Student: How does a small helical protein cover a patch of greasy side chains while satisfying the backbone groups and charges around it? That is the problem for a 67-residue minibinder against a diguanylate cyclase (GGDEF) domain-containing protein from Erysipelotrichales.

The target is: MKKTASQLCLENCCLAIGDIDDFKRINDTYGHLCGDAILKQLAEHMRTRLDPAIFICRWGGEEFVFLFHDIREQDALQQLQDFCHWMNHTEFQYGEQNIPVTMTFGICCHQRLSLDELINKADQLLYQGKQKGKHTVVSG

The starting binder is: DRIIEEVKEFLLTVDSPTKEERRIVLRIMVLFFIVNSAKSKEEREEIIEQIKKLFVRLRERIRRRSQ

A model of the two together, with the target as the first chain:
Amino acid sequence: MKKTASQLCLENCCLAIGDIDDFKRINDTYGHLCGDAILKQLAEHMRTRLDPAIFICRWGGEEFVFLFHDIREQDALQQLQDFCHWMNHTEFQYGEQNIPVTMTFGICCHQRLSLDELINKADQLLYQGKQKGKHTVVSG
Amino acid sequence: DRIIEEVKEFLLTVDSPTKEERRIVLRIMVLFFIVNSAKSKEEREEIIEQIKKLFVRLRERIRRRSQ
């Protein structure tokens, strides 16, 4: 444990970054209290709908990081695709409003990459998903 | 373990972490990964102690920027 976390190479893991699509528009349309409520609901859905072994953390104002431990790439990808699909067919509630909210994800399962390298790669894949139409999972 | 769950819950609630806070979160993520592979109770406890120290550091940095 003497190396920094960013310098350790993690075997048999996948890292994903997810970002809420058009979150600025949601805040501009419904107000920041609504945006905050969406973030809370989304975090709860992640906690209840995804495998509890997945480490999940808030990475930014609208970004989340997912670390899948000791898992096959296909299985990690499937879990995120299922979650993304569920979001694409679900609306979030705030007061009497029903608000469609989607996310885009980038996921990287390369062996022997450091955590920093996995994050950078997942971020690049996320950007590709945003450019290709959003509300999708991009793997590489 | 209760401390592990407490840290996980806190990390889901952190609003807009700074670059330095993200570095601390990365270290905690690695320790969570490693704690699952610990082969002895002593090794596991040592890893958990490191998580606790980082968690305290993370909360202090967030507290300072919230003023």

Tutor: Every structure and outcome here comes from prediction, with no measured affinity behind it. Each mutant is built on and compared with the baseline, the best design so far. Residues are the binder's unless assigned to the target.

Student: Is R27W/F32L predicted to be a better binder than the start?

Tutor: No, they're predicted to be on par, so the baseline stays. In helix 2, R27 rests against target A5, which tryptophan only grazes. Leucine at 32 meets target F55 as phenylalanine does, suggesting that this contact doesn't require a ring.

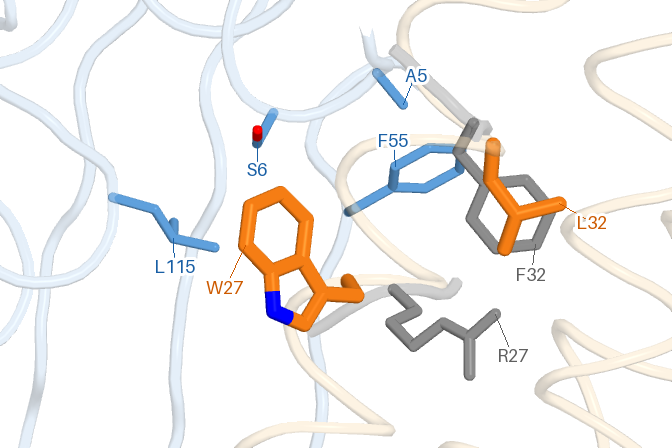
R27W/F32L near target A5 and F55, with old side chains gray, new ones orange and target residues blue. Throughout, dashed lines are the polar contacts of just the one model drawn; the text counts only contacts that most of the models share.

Student: Would R22F/F33H be a stronger or weaker candidate?

Tutor: Weaker, by prediction, and it is dropped. In helix 2, R22 lies against target W59 and hydrogen-bonds to its backbone, while F33 contacts target L10, C13 and H69. Phenylalanine's side chain cannot donate that bond, and histidine is more polar than the ring it replaces. Either could matter, but the mutant cannot be placed reliably.

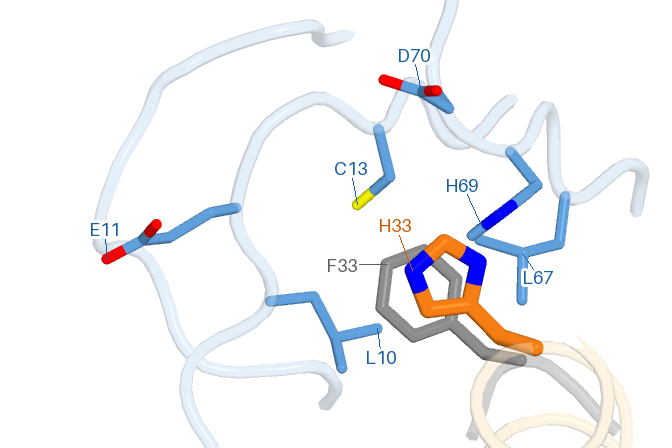
F33H, overlaid on the earlier pose, near target L10, C13 and H69.

Student: Does K8Q/R22Y strengthen or weaken the complex?

Tutor: It weakens the predicted complex, so we keep the baseline. K8, in helix 1, normally touches target F55. The mutant's placement is uncertain, though I suspect that a rigid ring at 22 struggles to reach the backbone of target W59 as arginine does.

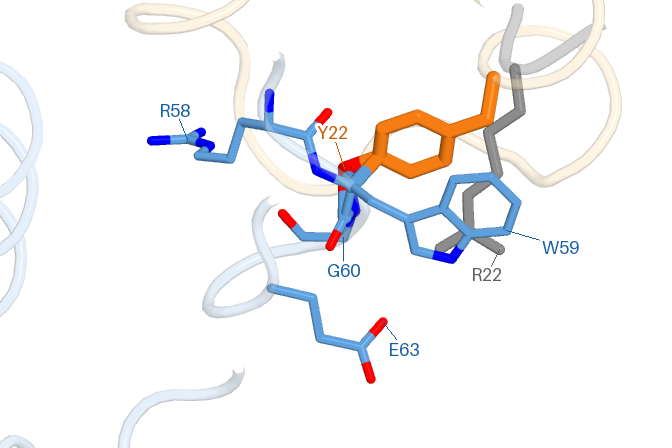
R22Y beside target R58, W59 and G60.

Student: What does S16A/R22K do to the strength of the complex?

Tutor: It is predicted to strengthen it, and both edits carry forward. Lysine preserves the packing and backbone hydrogen bond at target W59. In the loop, S16 only brushes target G60, whereas alanine settles against it as P17 loses that contact. The loop may fit better, but neither edit is tested alone.

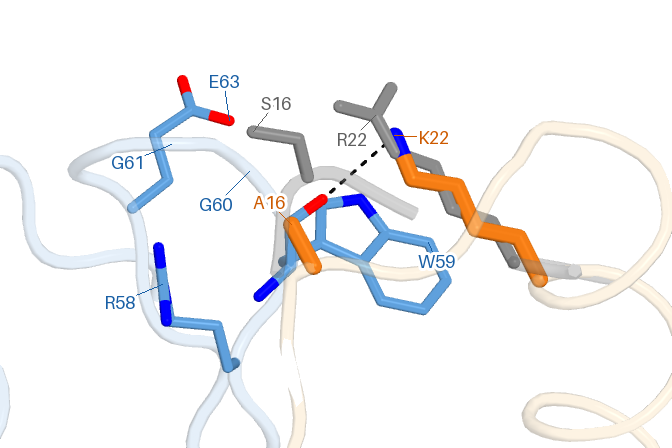
S16A/R22K near target W59, G60 and G61.

Student: Is D15P/F32Y a better binder than this baseline?

Tutor: Yes, the prediction favors it, and it becomes the baseline. Tyrosine keeps the contact with target F55 and adds a hydrogen bond to the backbone of target A53, while V7 also reaches target F55. Position 15 skims target R58 before and after, so any help from proline may come from stiffening the loop.

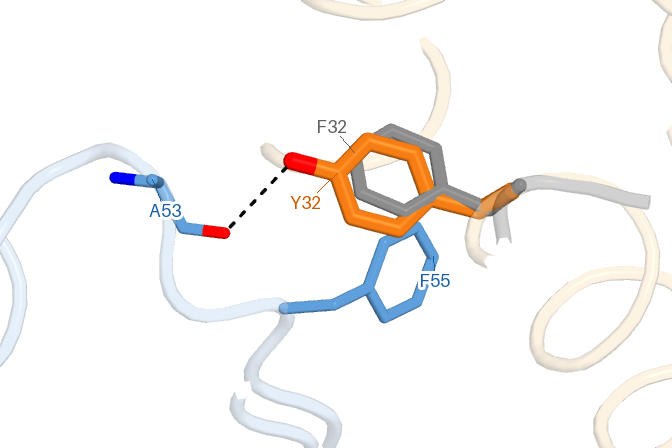
F32Y beside target A53 and F55.

Student: Would M29L/N36R be a stronger or weaker candidate?

Tutor: Neither; it is predicted to be equivalent and isn't kept. In helix 2, leucine at 29 trades target V65 for C57 while staying against target F55, L67 and L115. Arginine adds a hydrogen bond to target H69, which N36 already touches. V7 and L12 lose some packing, perhaps offsetting that gain.

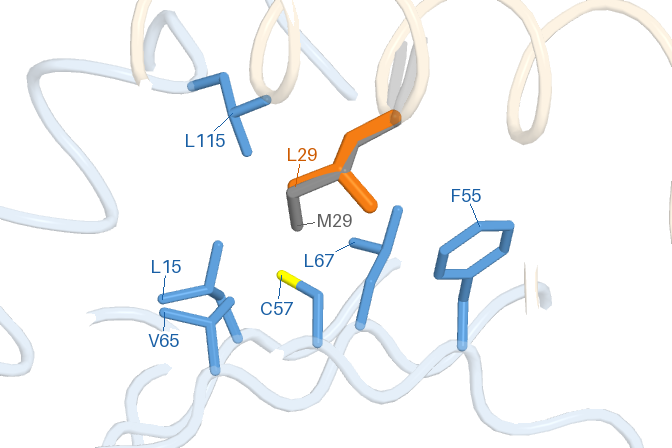
M29L among target F55, C57, V65, L67 and L115.

Student: Does L12D/I28V strengthen or weaken the complex?

Tutor: It greatly weakens the modelled complex and is discarded. L12, in helix 1, nestles among target A43, R47, I56 and F64, and I28, in helix 2, meets target F55. Neither replacement holds a stable contact, and the binder sits differently. The cost of burying aspartate in a largely hydrophobic pocket is a likely cause.

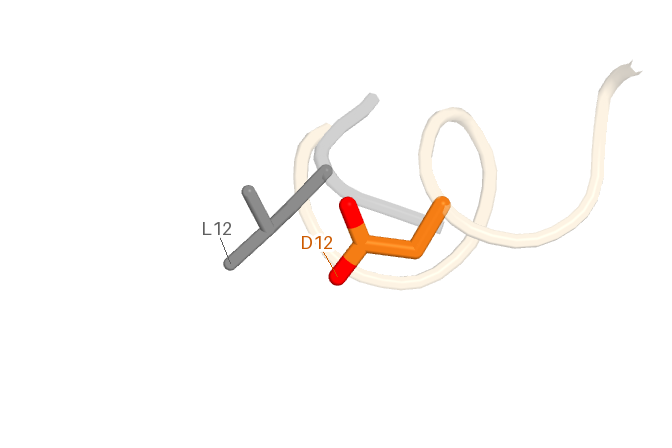
L12D, with the earlier binder overlaid on the mutant's pose.

Student: What does L11W/N36Y do to binding?

Tutor: It weakens predicted binding, so the baseline stands. L11, in helix 1, touches target F55 and C57 and forms a backbone-to-backbone hydrogen bond with target R58. Tryptophan retains only target C57, and L12 loses target I56 and F64. Tyrosine at 36 still meets target H69. The bulky indole may be prying helix 1 away.

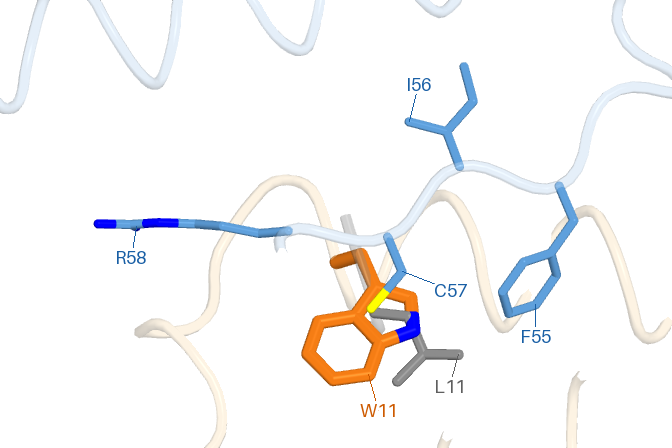
L11W beside target F55, I56, C57 and R58.

Student: Is L11I/E43Y a better binder than the baseline?

Tutor: No, it's predicted to be far poorer and is dropped. Isoleucine keeps leucine's contacts, position 43 in helix 3 has no lasting contact either way, and only V7 loses target F55. These contacts don't explain so large a decline.

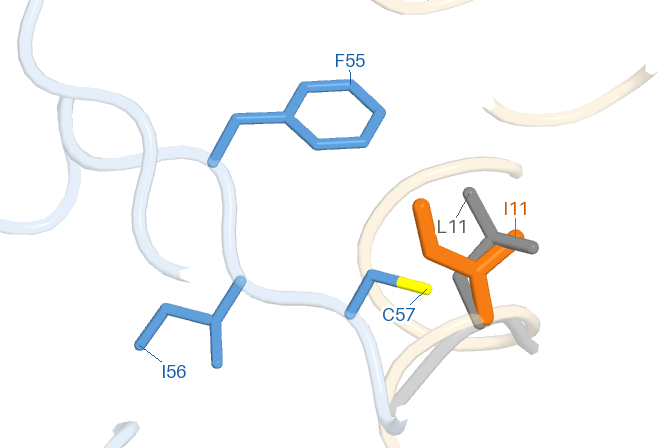
L11I beside target F55, I56 and C57.

Student: Would L26K be a stronger or weaker candidate?

Tutor: Stronger, the prediction suggests, and it carries forward. Leucine here in helix 2 contacts target W59 and L115. Lysine keeps both, reaches target I119 and forms a salt bridge with target D116. This lone edit earns the credit, probably because its hydrocarbon stem covers the greasy surface while its charged tip meets the neighboring acid.

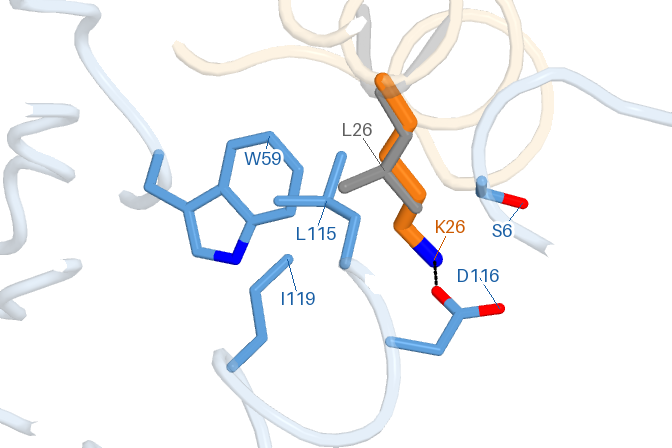
L26K among target W59, L115, D116 and I119.

Student: Does M29L/S37R strengthen or weaken the complex?

Tutor: It strengthens the computed complex, giving a new baseline. Leucine again swaps target V65 for C57. S37, in helix 2, has no stable partner, but the longer arginine hydrogen-bonds to the backbone of target E11. Since M29L with N36R brings no gain, R37 is the likelier contributor, although it isn't isolated.

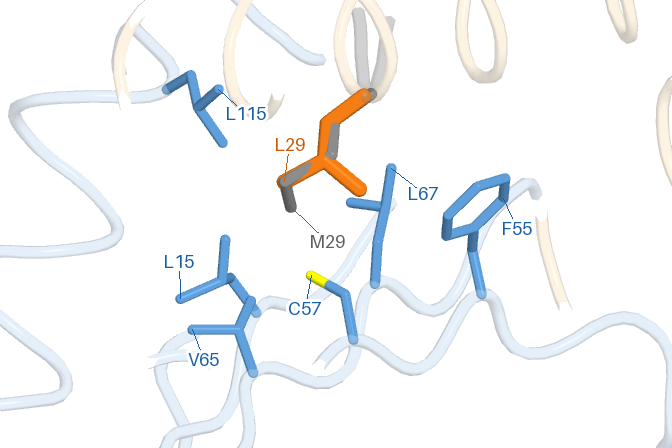
M29L near target F55, C57, V65 and L67.

Student: What does K22R/F33L do to binding?

Tutor: Nothing notable in the prediction, so neither edit stays. Arginine holds target W59 as lysine does. Leucine at 33 keeps target L10 and C13, exchanging target L8 and E11 for L67 and H69. Salt bridges appear from E9 to target R47 and from R37 to target D70, without a net benefit.

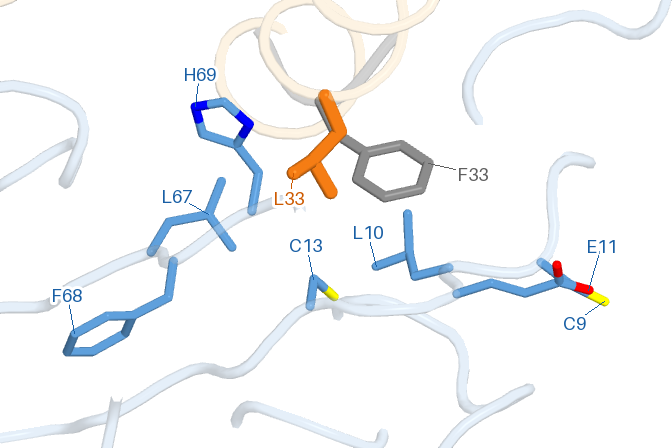
F33L among target L10, C13, L67 and H69.

Student: Is K22M/V30Y a better binder than the baseline?

Tutor: No, it's expected to be much poorer and is rejected. Methionine lies against target W59 but cannot supply lysine's hydrogen bond. In helix 2, tyrosine at 30 gives up valine's contact with target L115 and meets target L8 and L10, while F33 and I34 lose target L8. Both the missing bond and crowding are plausible causes.

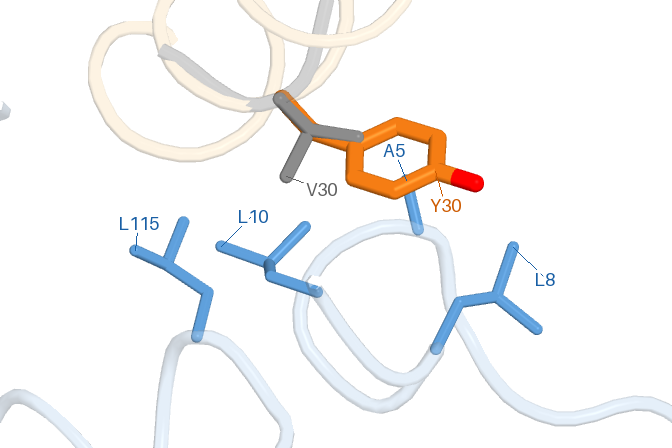
V30Y near target A5, L8, L10 and L115.

Student: Would L11M/I28V be a stronger or weaker candidate?

Tutor: Neither, as modelled, and the baseline remains. Flexible methionine preserves leucine's contacts, and valine sits against target F55, which I28 only grazes in this baseline. Tolerance of I28V here points toward aspartate as the trouble in L12D/I28V.

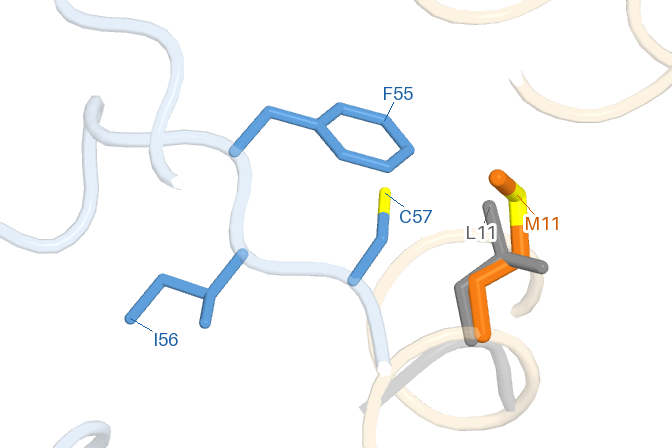
L11M beside target F55, I56 and C57.

Student: Does L11A/V14A/F33V/K52R strengthen or weaken the complex?

Tutor: It strengthens the predicted complex, and all four edits are kept. A11 retains leucine's packing partners and backbone bond, whereas A14, in the loop, loses a hydrogen bond to target R58. Valine at 33 leaves target L8, L10 and E11, keeping C13 and gaining L67. Position 52, in helix 3, stays off the interface. The E9 and R37 salt bridges appear again. Smaller side chains may let the helices seat better, but no single edit can claim the gain.

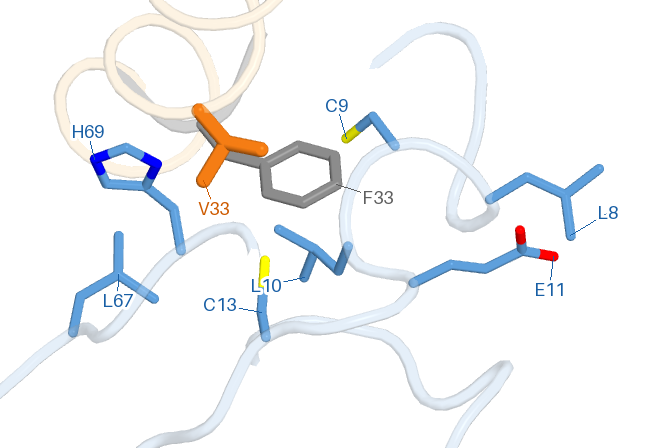
F33V near target L10, C13 and L67.

Student: What does R23Q/K26N do to binding?

Tutor: Predicted binding hardly changes, so the baseline holds. Position 23, in helix 2, has no persistent contact either way. Asparagine at 26 loses target W59 and I119 but keeps L115, and replaces the salt bridge to target D116 with a hydrogen bond. A neutral polar partner for that acid may suffice.

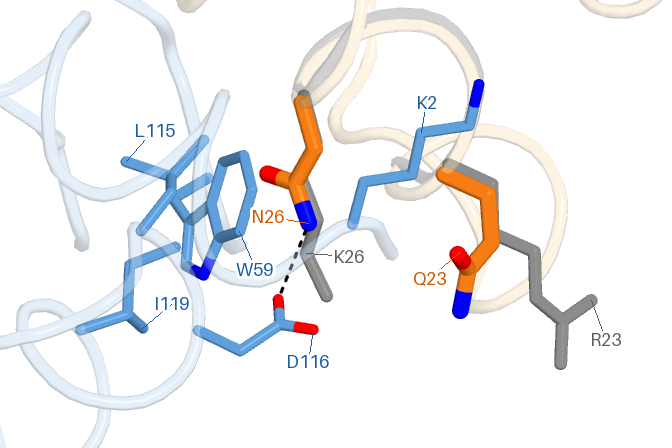
R23Q/K26N near target W59, L115, D116 and I119.

Student: Is I34F a better binder than the baseline?

Tutor: No, they're computed to be on par, and isoleucine stays. This helix 2 position shifts from target C9 to L10, apparently exchanging one hydrophobic contact for a comparable one.

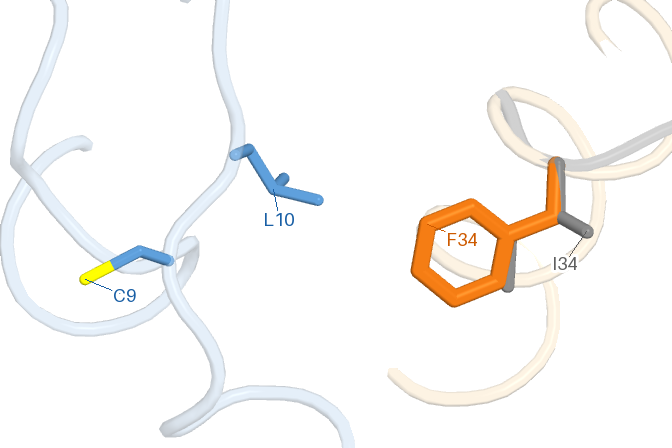
I34F beside target C9 and L10.

Student: Would A11Q be a stronger or weaker candidate?

Tutor: It seems equivalent in the prediction, so alanine stays. Both residues touch target F55 and C57 and keep the backbone bond to target R58. That bond uses no side-chain atoms, which may explain why extra length adds nothing.

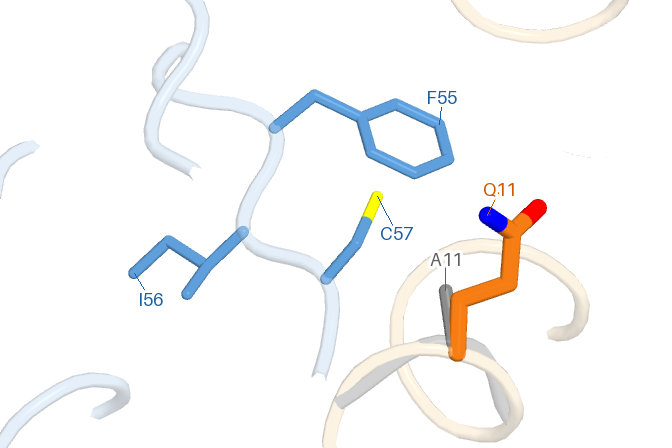
A11Q beside target F55, I56 and C57.

Student: Does A11Y/L12W strengthen or weaken the complex?

Tutor: It sharply weakens the predicted complex and is discarded. Y11 loses the backbone bond to target R58. W12 gains target M46 and R47 but loses F64, while V25 and I28 lose target C57 and F55, respectively. Two large rings probably keep the binder from seating closely.

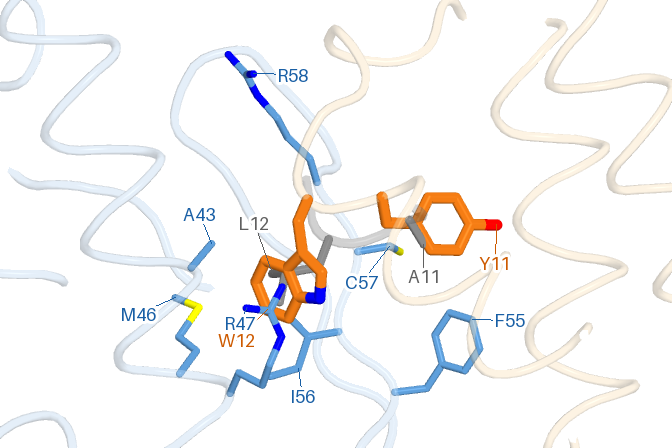
A11Y/L12W near target A43, M46, R47, F55 and R58.

Student: Which design comes out best overall?

Tutor: The baseline carrying L11A/V14A/D15P/S16A/R22K/L26K/M29L/F32Y/F33V/S37R/K52R is predicted to be far better than the start, with a confidently modelled interface.

Its sequence is: DRIIEEVKEFALTAPAPTKEEKRIVKRILVLYVIVNRAKSKEEREEIIEQIRKLFVRLRERIRRRSQ

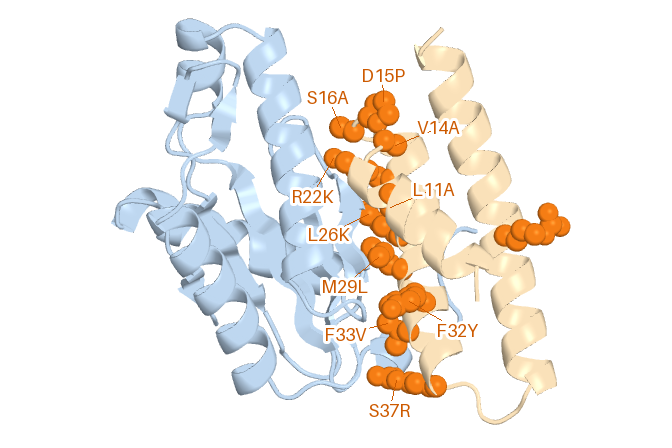
The final complex, with the target pale blue, the binder pale orange and side chains that differ from the start as orange spheres.

Student: So what does this target want from a binder?

Tutor: The predictions favor a hydrophobic center of modest side chains: leucine at 12 against target A43, I56 and F64, and V25, I28, L29 and V33 across the surface formed by target F55, C57 and L67. Position 11 supplies a backbone bond to target R58 and accepts alanine, leucine, methionine or glutamine.

Around that center, they favor side chains that combine packing with a polar bond. These are lysine or arginine at 22 for target W59, lysine or asparagine at 26 for target D116, tyrosine at 32 for target A53 and F55, and arginine at 37 for target E11 and D70.

They disfavor mutants with large rings or isoleucine at 11, aspartate or tryptophan at 12, aromatics or methionine at 22, tyrosine at 30 or histidine at 33. Each warning comes from combined edits, so the individual blame remains an inference.